# Sequence changes in a minibinder against a DUF6636 protein

The target was a DUF6636 domain-containing protein from Bradyrhizobium.

Target sequence: MVCQFYTDNGQGVLRCDIMNMETRPRRPADCDLDYGHAFEMSAKGNAERICTGDTVMDPSLPVLAYGEVWRRAGFTCRSEQAGLTCFNAMQHGFSLARGKQELF

Starting binder sequence: MEYRLVYEVDEEVLAEYGDRYILVHFVDKNGKVEFSAYFKRRSLPRMSDARMQKAARKHRKYRRQRGGGFEVATPEDEQ

Co-folded model of the target and the binder:
């Protein structure tokens, strides 16, 4: 799994991609690209699975080890053996593991 | 068009993920690679020039954020 952050008009956006999933979701009829791997949320909005053809995978990124926490611009991500959980200050986010991906 | 596109197979990604991803270099008007990003191979036939330029602008924003990204340790294998 990999995450990258950017700012859009002064608002933070977090994108996370899960590279391997046991079960892929059904692709929406209006998505002609890839769907399932990419999750995105703004600093104050709901998290979503997105339709996209890219990935934020980058082998040069630092590793967030199990038990470590990453924080930026109101986002918090926790890496654990069971999976990755990221959320914003509004307590919206996602939990990602190979076996299950959930939005909250 | 803001960037010229150069497509490449990344050997490290190929070893780990197979042929699912293609590395795309975004080359500026001066002939320099400004940045690169991975794209899903199966999506590339539907990535028009306009879609690619839009994706490039987003990926450029990621590269401006120092400390703004991480990879997760491999979670499924207990050693």
């Amino acid at each position: 799994m990999v995450c990258q952050f950017y700012t859009d008009n002064g608002q933070g956006v977090l994108r996370c991609d899960i590279m391997n999933m046991e079960t892929r979701p059904r692709r929406p009829a209006d998505c002609d690209l890839d769907y399932g791997h990419a999750f995105e949320m703004s600093a104050k909005g709901n998290a979503e699975r997105i339709c996209t053809g890219d990935t934020v995978m980058d082998p040069s990124l630092p590793v967030l080890a199990y038990g470590e926490v990453w924080r930026r611009a109101g986002f918090t991500c926790r890496s654990e053996q069971a999976g990755l959980t990221c959320f914003n200050a509004m307590q919206h986010g996602f939990s990602l593991a190979r076996g299950k991906q959930e939005l909250f | 068009m803001e960037y010229r596109l150069v497509y490449e197979v990344d050997e490290e990604v190929l070893a780990e993920y197979g042929d699912r991803y293609i590395l795309v270099h975004f080359v500026d008007k001066n002939g320099k690679v400004e940045f690169s990003a991975y794209f899903k191979r199966r999506s590339l036939p539907r990535m028009s020039d306009a879609r690619m330029q839009k994706a490039a602008r987003k990926h450029r924003k990621y590269r401006r954020q120092r400390g703004g990204g991480f990879e997760v340790a491999t979670p499924e294998d207990e050693q």

All structures and binding outcomes were computed predictions, not laboratory measurements.

## Trial 1

The variant with p.Glu71Gln and p.Glu76Asp was predicted to perform better than the starting design and became the reference. In the binder's fourth strand, Gln71 kept the backbone pairing with target Pro62 and Leu64 and added hydrogen bonds to the backbone of target Pro59 and Leu61. An amide can donate such bonds, whereas a carboxylate cannot. Binder loop residue Asp76 made no steady contact, so Gln71 seemed the likelier contributor.

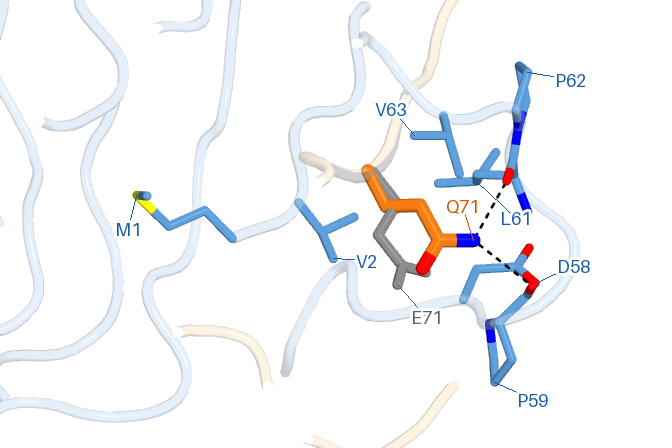
Binder p.Glu71Gln (old side chain gray, new orange) with target Pro59, Leu61, Pro62 and Val63 (blue). Only one of the repeated predictions is pictured each time, with dashes for its possible hydrogen bonds; a bond that most other predictions lack is treated as absent in the text.

## Trial 2

In the prediction, p.Glu12Arg with p.His59Gln appeared to compromise binding severely relative to the reference. Binder loop position 12 gained packing against target Pro59. In the binder's second helix, Gln59 kept histidine's hydrogen bond to target Asp54 but lost its contact with target Val56, suggesting that the ring supplied useful packing.

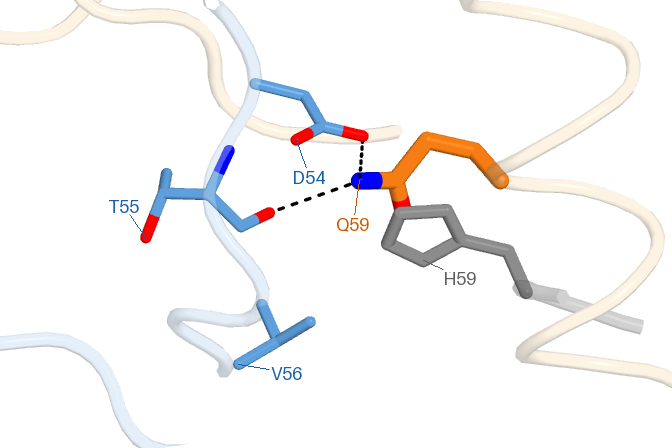
Binder p.His59Gln with target Asp54, Thr55 and Val56.

## Trial 3

Predicted binding strength with p.Tyr38Trp and p.Phe70Leu was lower than for the reference. Both binder strand positions kept their backbone hydrogen bonds, but Trp38 lost target Pro59, and Leu70 no longer reached target Cys77 or Leu84. Leucine may have been too small for the hydrophobic pocket that phenylalanine had occupied.

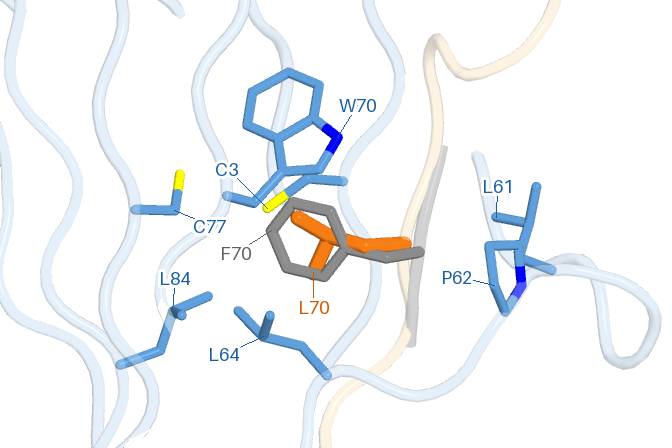
Binder p.Phe70Leu with target Cys3, Leu64, Trp70, Cys77 and Leu84.

## Trial 4

The set p.Tyr62Leu, p.Gly69Ala and p.Thr74Asp was computed to underperform the reference by a wide margin. In the binder's second helix, Leu62 retained target Gln4 and Tyr6 but gave up Phe5, Arg15 and Val56. Binder strand residue Ala69 settled against target Gln4 and Leu61, while loop position 74 stayed peripheral. No single change could be assigned the loss.

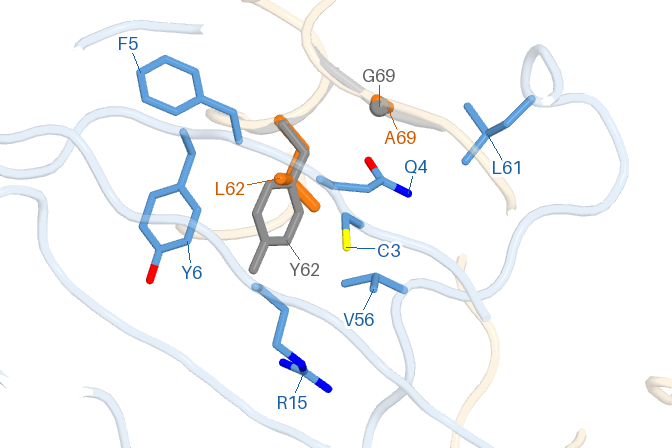
Binder p.Tyr62Leu and p.Gly69Ala with target Gln4, Tyr6, Arg15 and Leu61.

## Trial 5

The variant with p.Arg46Glu, p.Lys58Glu and p.Tyr62Lys was predicted to perform far worse than the reference. In the binder's first helix, Glu46 traded target Asp32 for a salt bridge with target Arg27. In the second, Glu58 lost the bridge to target Glu40; binder Lys62 took it over but lay near the like-charged target Arg15. The rearranged charges probably suited this surface poorly.

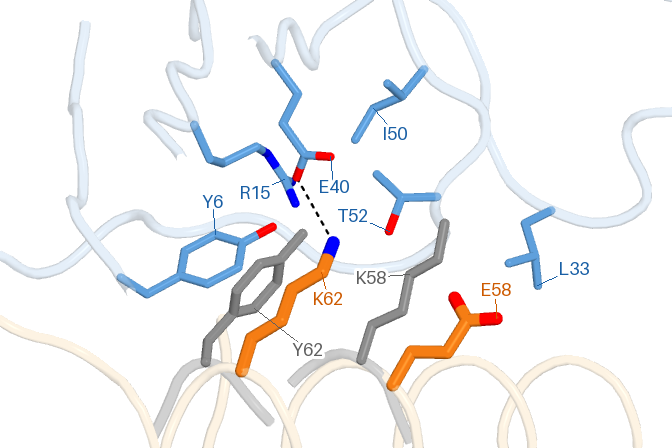
Binder p.Tyr62Lys and p.Lys58Glu with target Tyr6, Arg15 and Glu40, the old binder overlaid on the new pose.

## Trial 6

As modelled, p.Gly69Ala with p.Phe70Lys appeared to weaken binding relative to the reference. Binder Ala69 took over the backbone bond to target Cys3, and binder Lys70 paired with target Pro62 and Leu64 instead of filling the pocket. The strand apparently slipped by one residue, perhaps because burying a charge was costly.

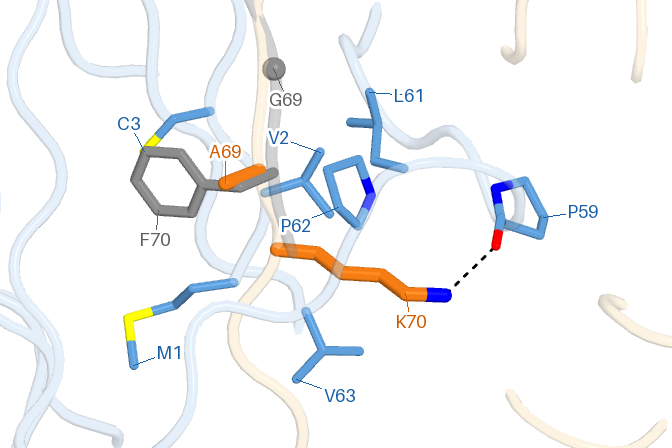
Binder p.Phe70Lys and p.Gly69Ala with target Val2, Cys3, Pro62 and Val63.

## Trial 7

Computed binding strength with p.Lys58Arg and p.Gly68Glu was lower than for the reference. Binder Arg58 switched its salt bridge from target Glu40 to Asp54. Binder loop residue Glu68 gained a bridge to target Arg72 but lost the backbone bond to target Phe5, and binder Gln65 and Arg66 lost their bonds to that arginine. The new charge pair may not have repaid this disruption.

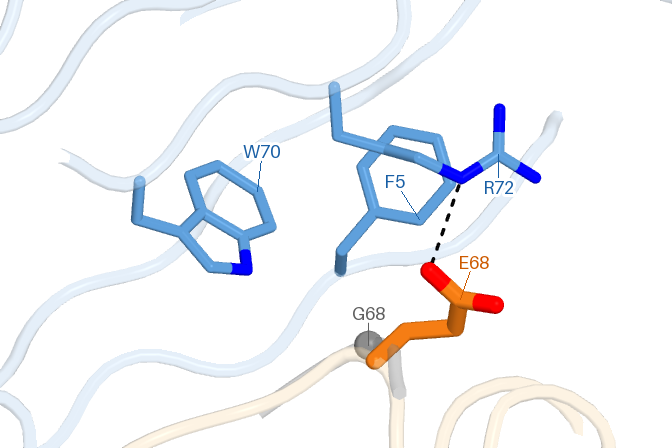
Binder p.Gly68Glu with target Phe5, Trp70 and Arg72.

## Trial 8

The set p.Phe39Leu, p.Lys58Met and p.Gln65Arg was predicted to underperform the reference. Binder strand residue Leu39 still rested against target Asp54. Binder Met58 kept target Tyr6 but could not form the salt bridge to target Glu40, while Arg65, in the same helix, hydrogen-bonded to target Thr7 in place of Arg72. Losing the charge at position 58 was one plausible cost.

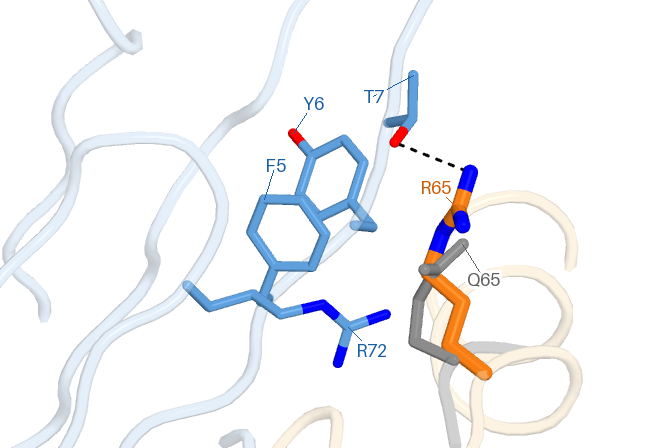
Binder p.Gln65Arg with target Phe5, Tyr6, Thr7 and Arg72.

## Trial 9

The variant with p.Arg46Thr and p.Ala55His was expected to perform far worse than the reference. Binder Arg46 had lain against target Asp32 and bonded to its backbone, whereas threonine scarcely reached it. In the binder's second helix, His55 added packing against target Asp54. Either the shorter reach or the added bulk could have been responsible.

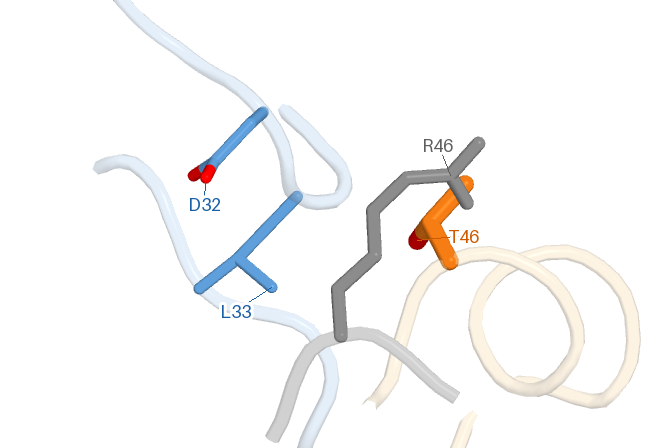
Binder p.Arg46Thr with target Asp32 and Leu33.

## Trial 10

In the prediction, p.Tyr62His with p.Pro75Thr appeared to compromise binding heavily relative to the reference. Of tyrosine's partners, binder His62 kept only target Tyr6, and binder loop residue Thr75 lost a glancing contact with target Tyr66. A small polar ring may have packed poorly at position 62.

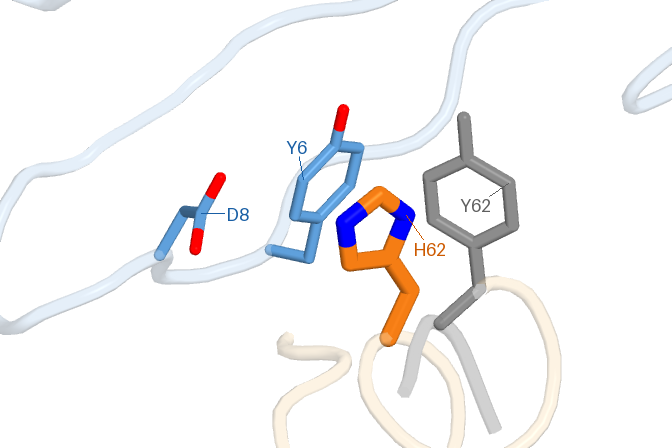
Binder p.Tyr62His with target Tyr6 and Asp8, the old binder overlaid on the new pose.

## Trial 11

Predicted binding strength with p.Tyr21Trp, p.Gly68Ile and p.Gln71Tyr was far lower than for the reference. In the binder's second strand, Trp21 exchanged target Met57 for His37 and Asp54, while binder Ile68 added packing against target Phe5 and Arg72. Binder Tyr71 kept only its backbone pairing. Losing glutamine's bonds to target Pro59 and Leu61 probably contributed.

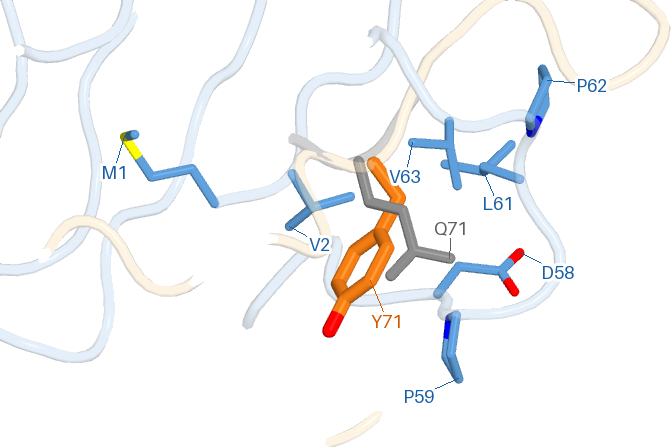
Binder p.Gln71Tyr with target Pro59, Leu61, Pro62 and Val63.

## Trial 12

The pair p.Phe39Met and p.Lys58Ala was computed to fall far behind the reference. Binder Met39 kept target Asp54 and added Gly53. Binder Ala58 lost both the packing against target Tyr6 and the salt bridge to target Glu40, suggesting that a long, positive side chain mattered there.

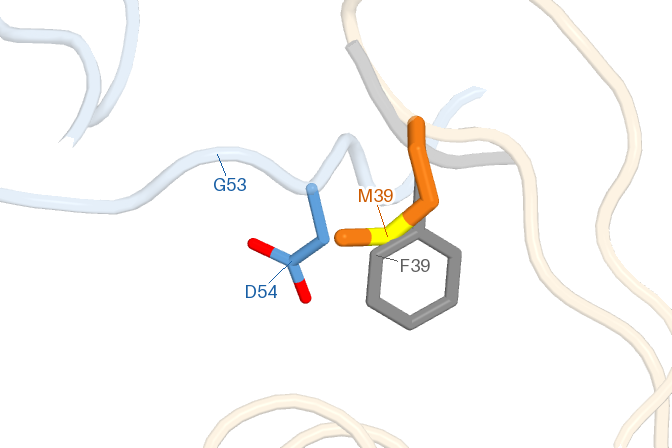
Binder p.Phe39Met with target Gly53 and Asp54.

## Trial 13

The variant with p.Glu12Arg, p.Lys58Arg and p.Glu78Phe was predicted to perform better than the reference and replaced it. Binder Arg12 and its neighbour Val13 gained packing against target Pro59. Binder Arg58 bridged to target Asp54 instead of Glu40, despite lying near target Arg15, and binder loop position 78 made no steady contact before or after. Both arginines had appeared in weaker variants, which implicated their earlier companions, p.His59Gln and p.Gly68Glu, without proving the case.

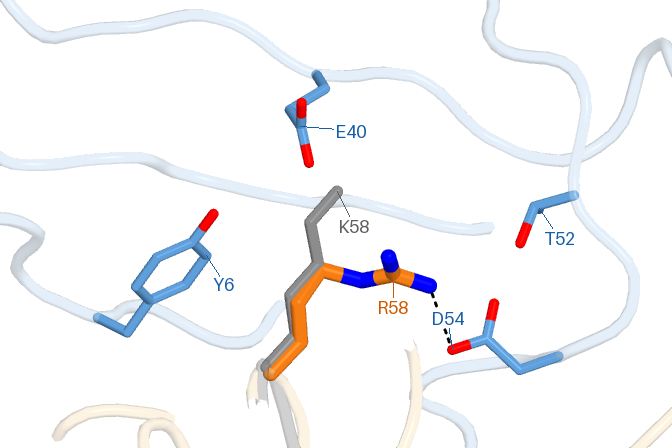
Binder p.Lys58Arg with target Tyr6, Glu40, Thr52 and Asp54.

## Trial 14

As modelled, p.Ala55Phe with p.Phe70Asn appeared to weaken binding greatly relative to the new reference. Binder Phe55 pressed against target Asp54, which alanine had only grazed. Binder Asn70 left the hydrophobic pocket to bond with target Phe5 and Arg72, and the pose shifted. A small polar side chain probably could not anchor the strand.

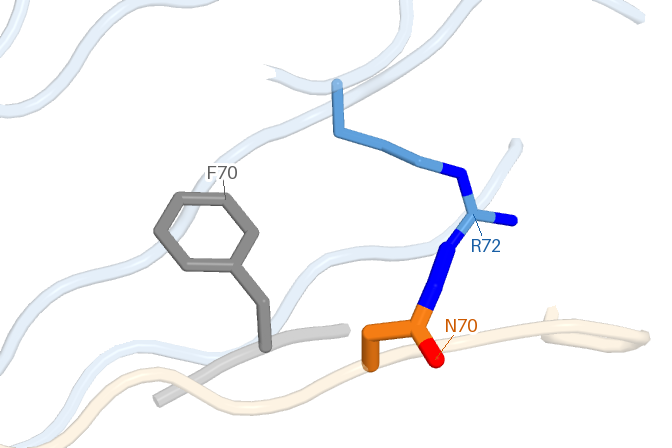
Binder p.Phe70Asn with target Arg72, the old binder overlaid on the new pose.

## Trial 15

Predicted binding strength with p.Tyr62Ile and p.Thr74Asn was higher than for the reference, and both changes were carried forward. Binder Ile62 kept only target Gln4 and Tyr6, and position 74 still just brushed target Tyr66. Elsewhere, binder Arg20 gained a hydrogen bond to target Asn20, and binder Lys40 added contacts with target Asp34 and His37. Leucine at position 62 had the same partners in trial 4, so the local contacts did not explain the gain.

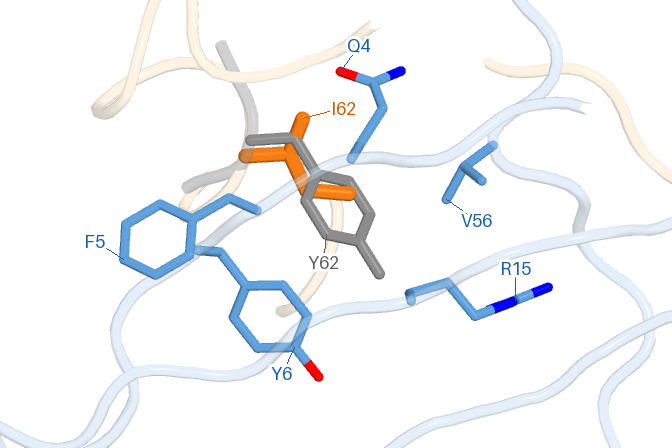
Binder p.Tyr62Ile with target Gln4, Phe5, Tyr6, Arg15 and Val56.

## Trial 16

The pair p.Tyr38Leu and p.Lys61Glu was predicted to underperform the updated reference. Binder Leu38 kept its backbone bond to target Thr55 but lost the ring's packing against target Met57 and Pro59. In the binder's second helix, Glu61 still touched target Tyr6 but lost the salt bridge to target Asp8. Both losses plausibly contributed.

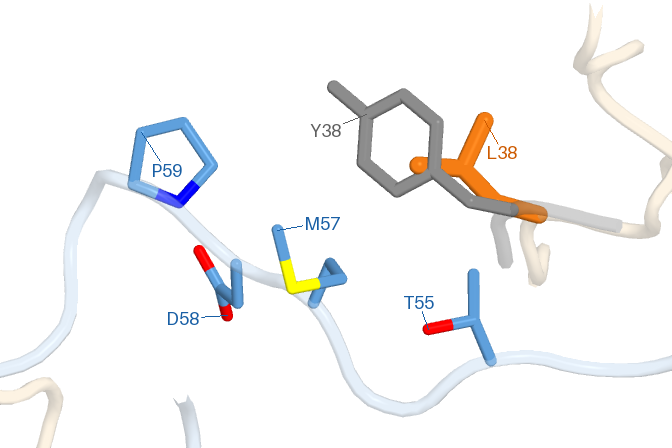
Binder p.Tyr38Leu with target Thr55, Met57, Asp58 and Pro59.

## Final design and target preferences

The best design came from trial 15 and was predicted to bind far better than the start. It carried p.Glu12Arg, p.Lys58Arg, p.Tyr62Ile, p.Glu71Gln, p.Thr74Asn, p.Glu76Asp and p.Glu78Phe. In its modelled complex, binder Arg58 bridged to both target Glu40 and Asp54, and binder Asp76 to target Arg98.

Final binder sequence: MEYRLVYEVDERVLAEYGDRYILVHFVDKNGKVEFSAYFKRRSLPRMSDARMQKAARRHRKIRRQRGGGFQVANPDDFQ

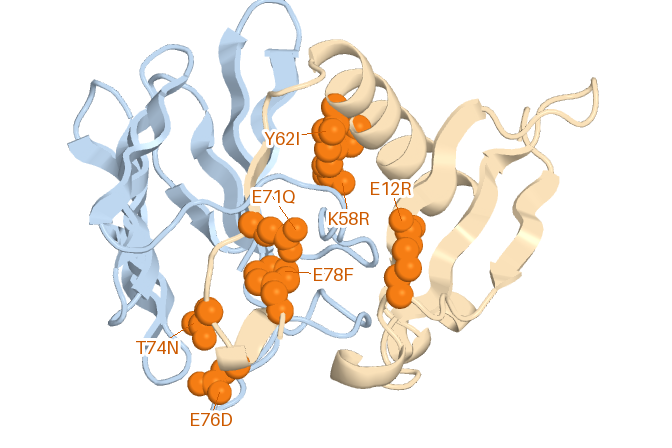
The whole final complex, with the target pale blue, the binder pale orange and side chains that differ from the start as orange spheres.

Because every trial combined changes, preferences at single positions remained inferences. The predictions favored a binder that paired its backbone with the target's in two places: binder Tyr38 and Lys40 along target Thr55 and Gly53, and binder residues 68 to 73 along the target's N-terminal segment, Pro62 and Leu64. Within these binder stretches, they favored tyrosine at 38 against target Met57 and Pro59, glycine at 68 and 69, phenylalanine at 70 in the hydrophobic pocket, and a hydrogen-bond-donating glutamine at 71.

On the binder's helices, the predictions favored long, positive side chains at 46, 58 and 61, facing the target's acidic residues, along with histidine at 59 and a small residue at 55. Position 62 accepted tyrosine or isoleucine, whereas variants with leucine, lysine or histidine fared much worse. The changes to avoid, by these predictions, were smaller or polar residues at binder position 70, removal or reversal of those positive charges, and added bulk at 55, 68 or 69.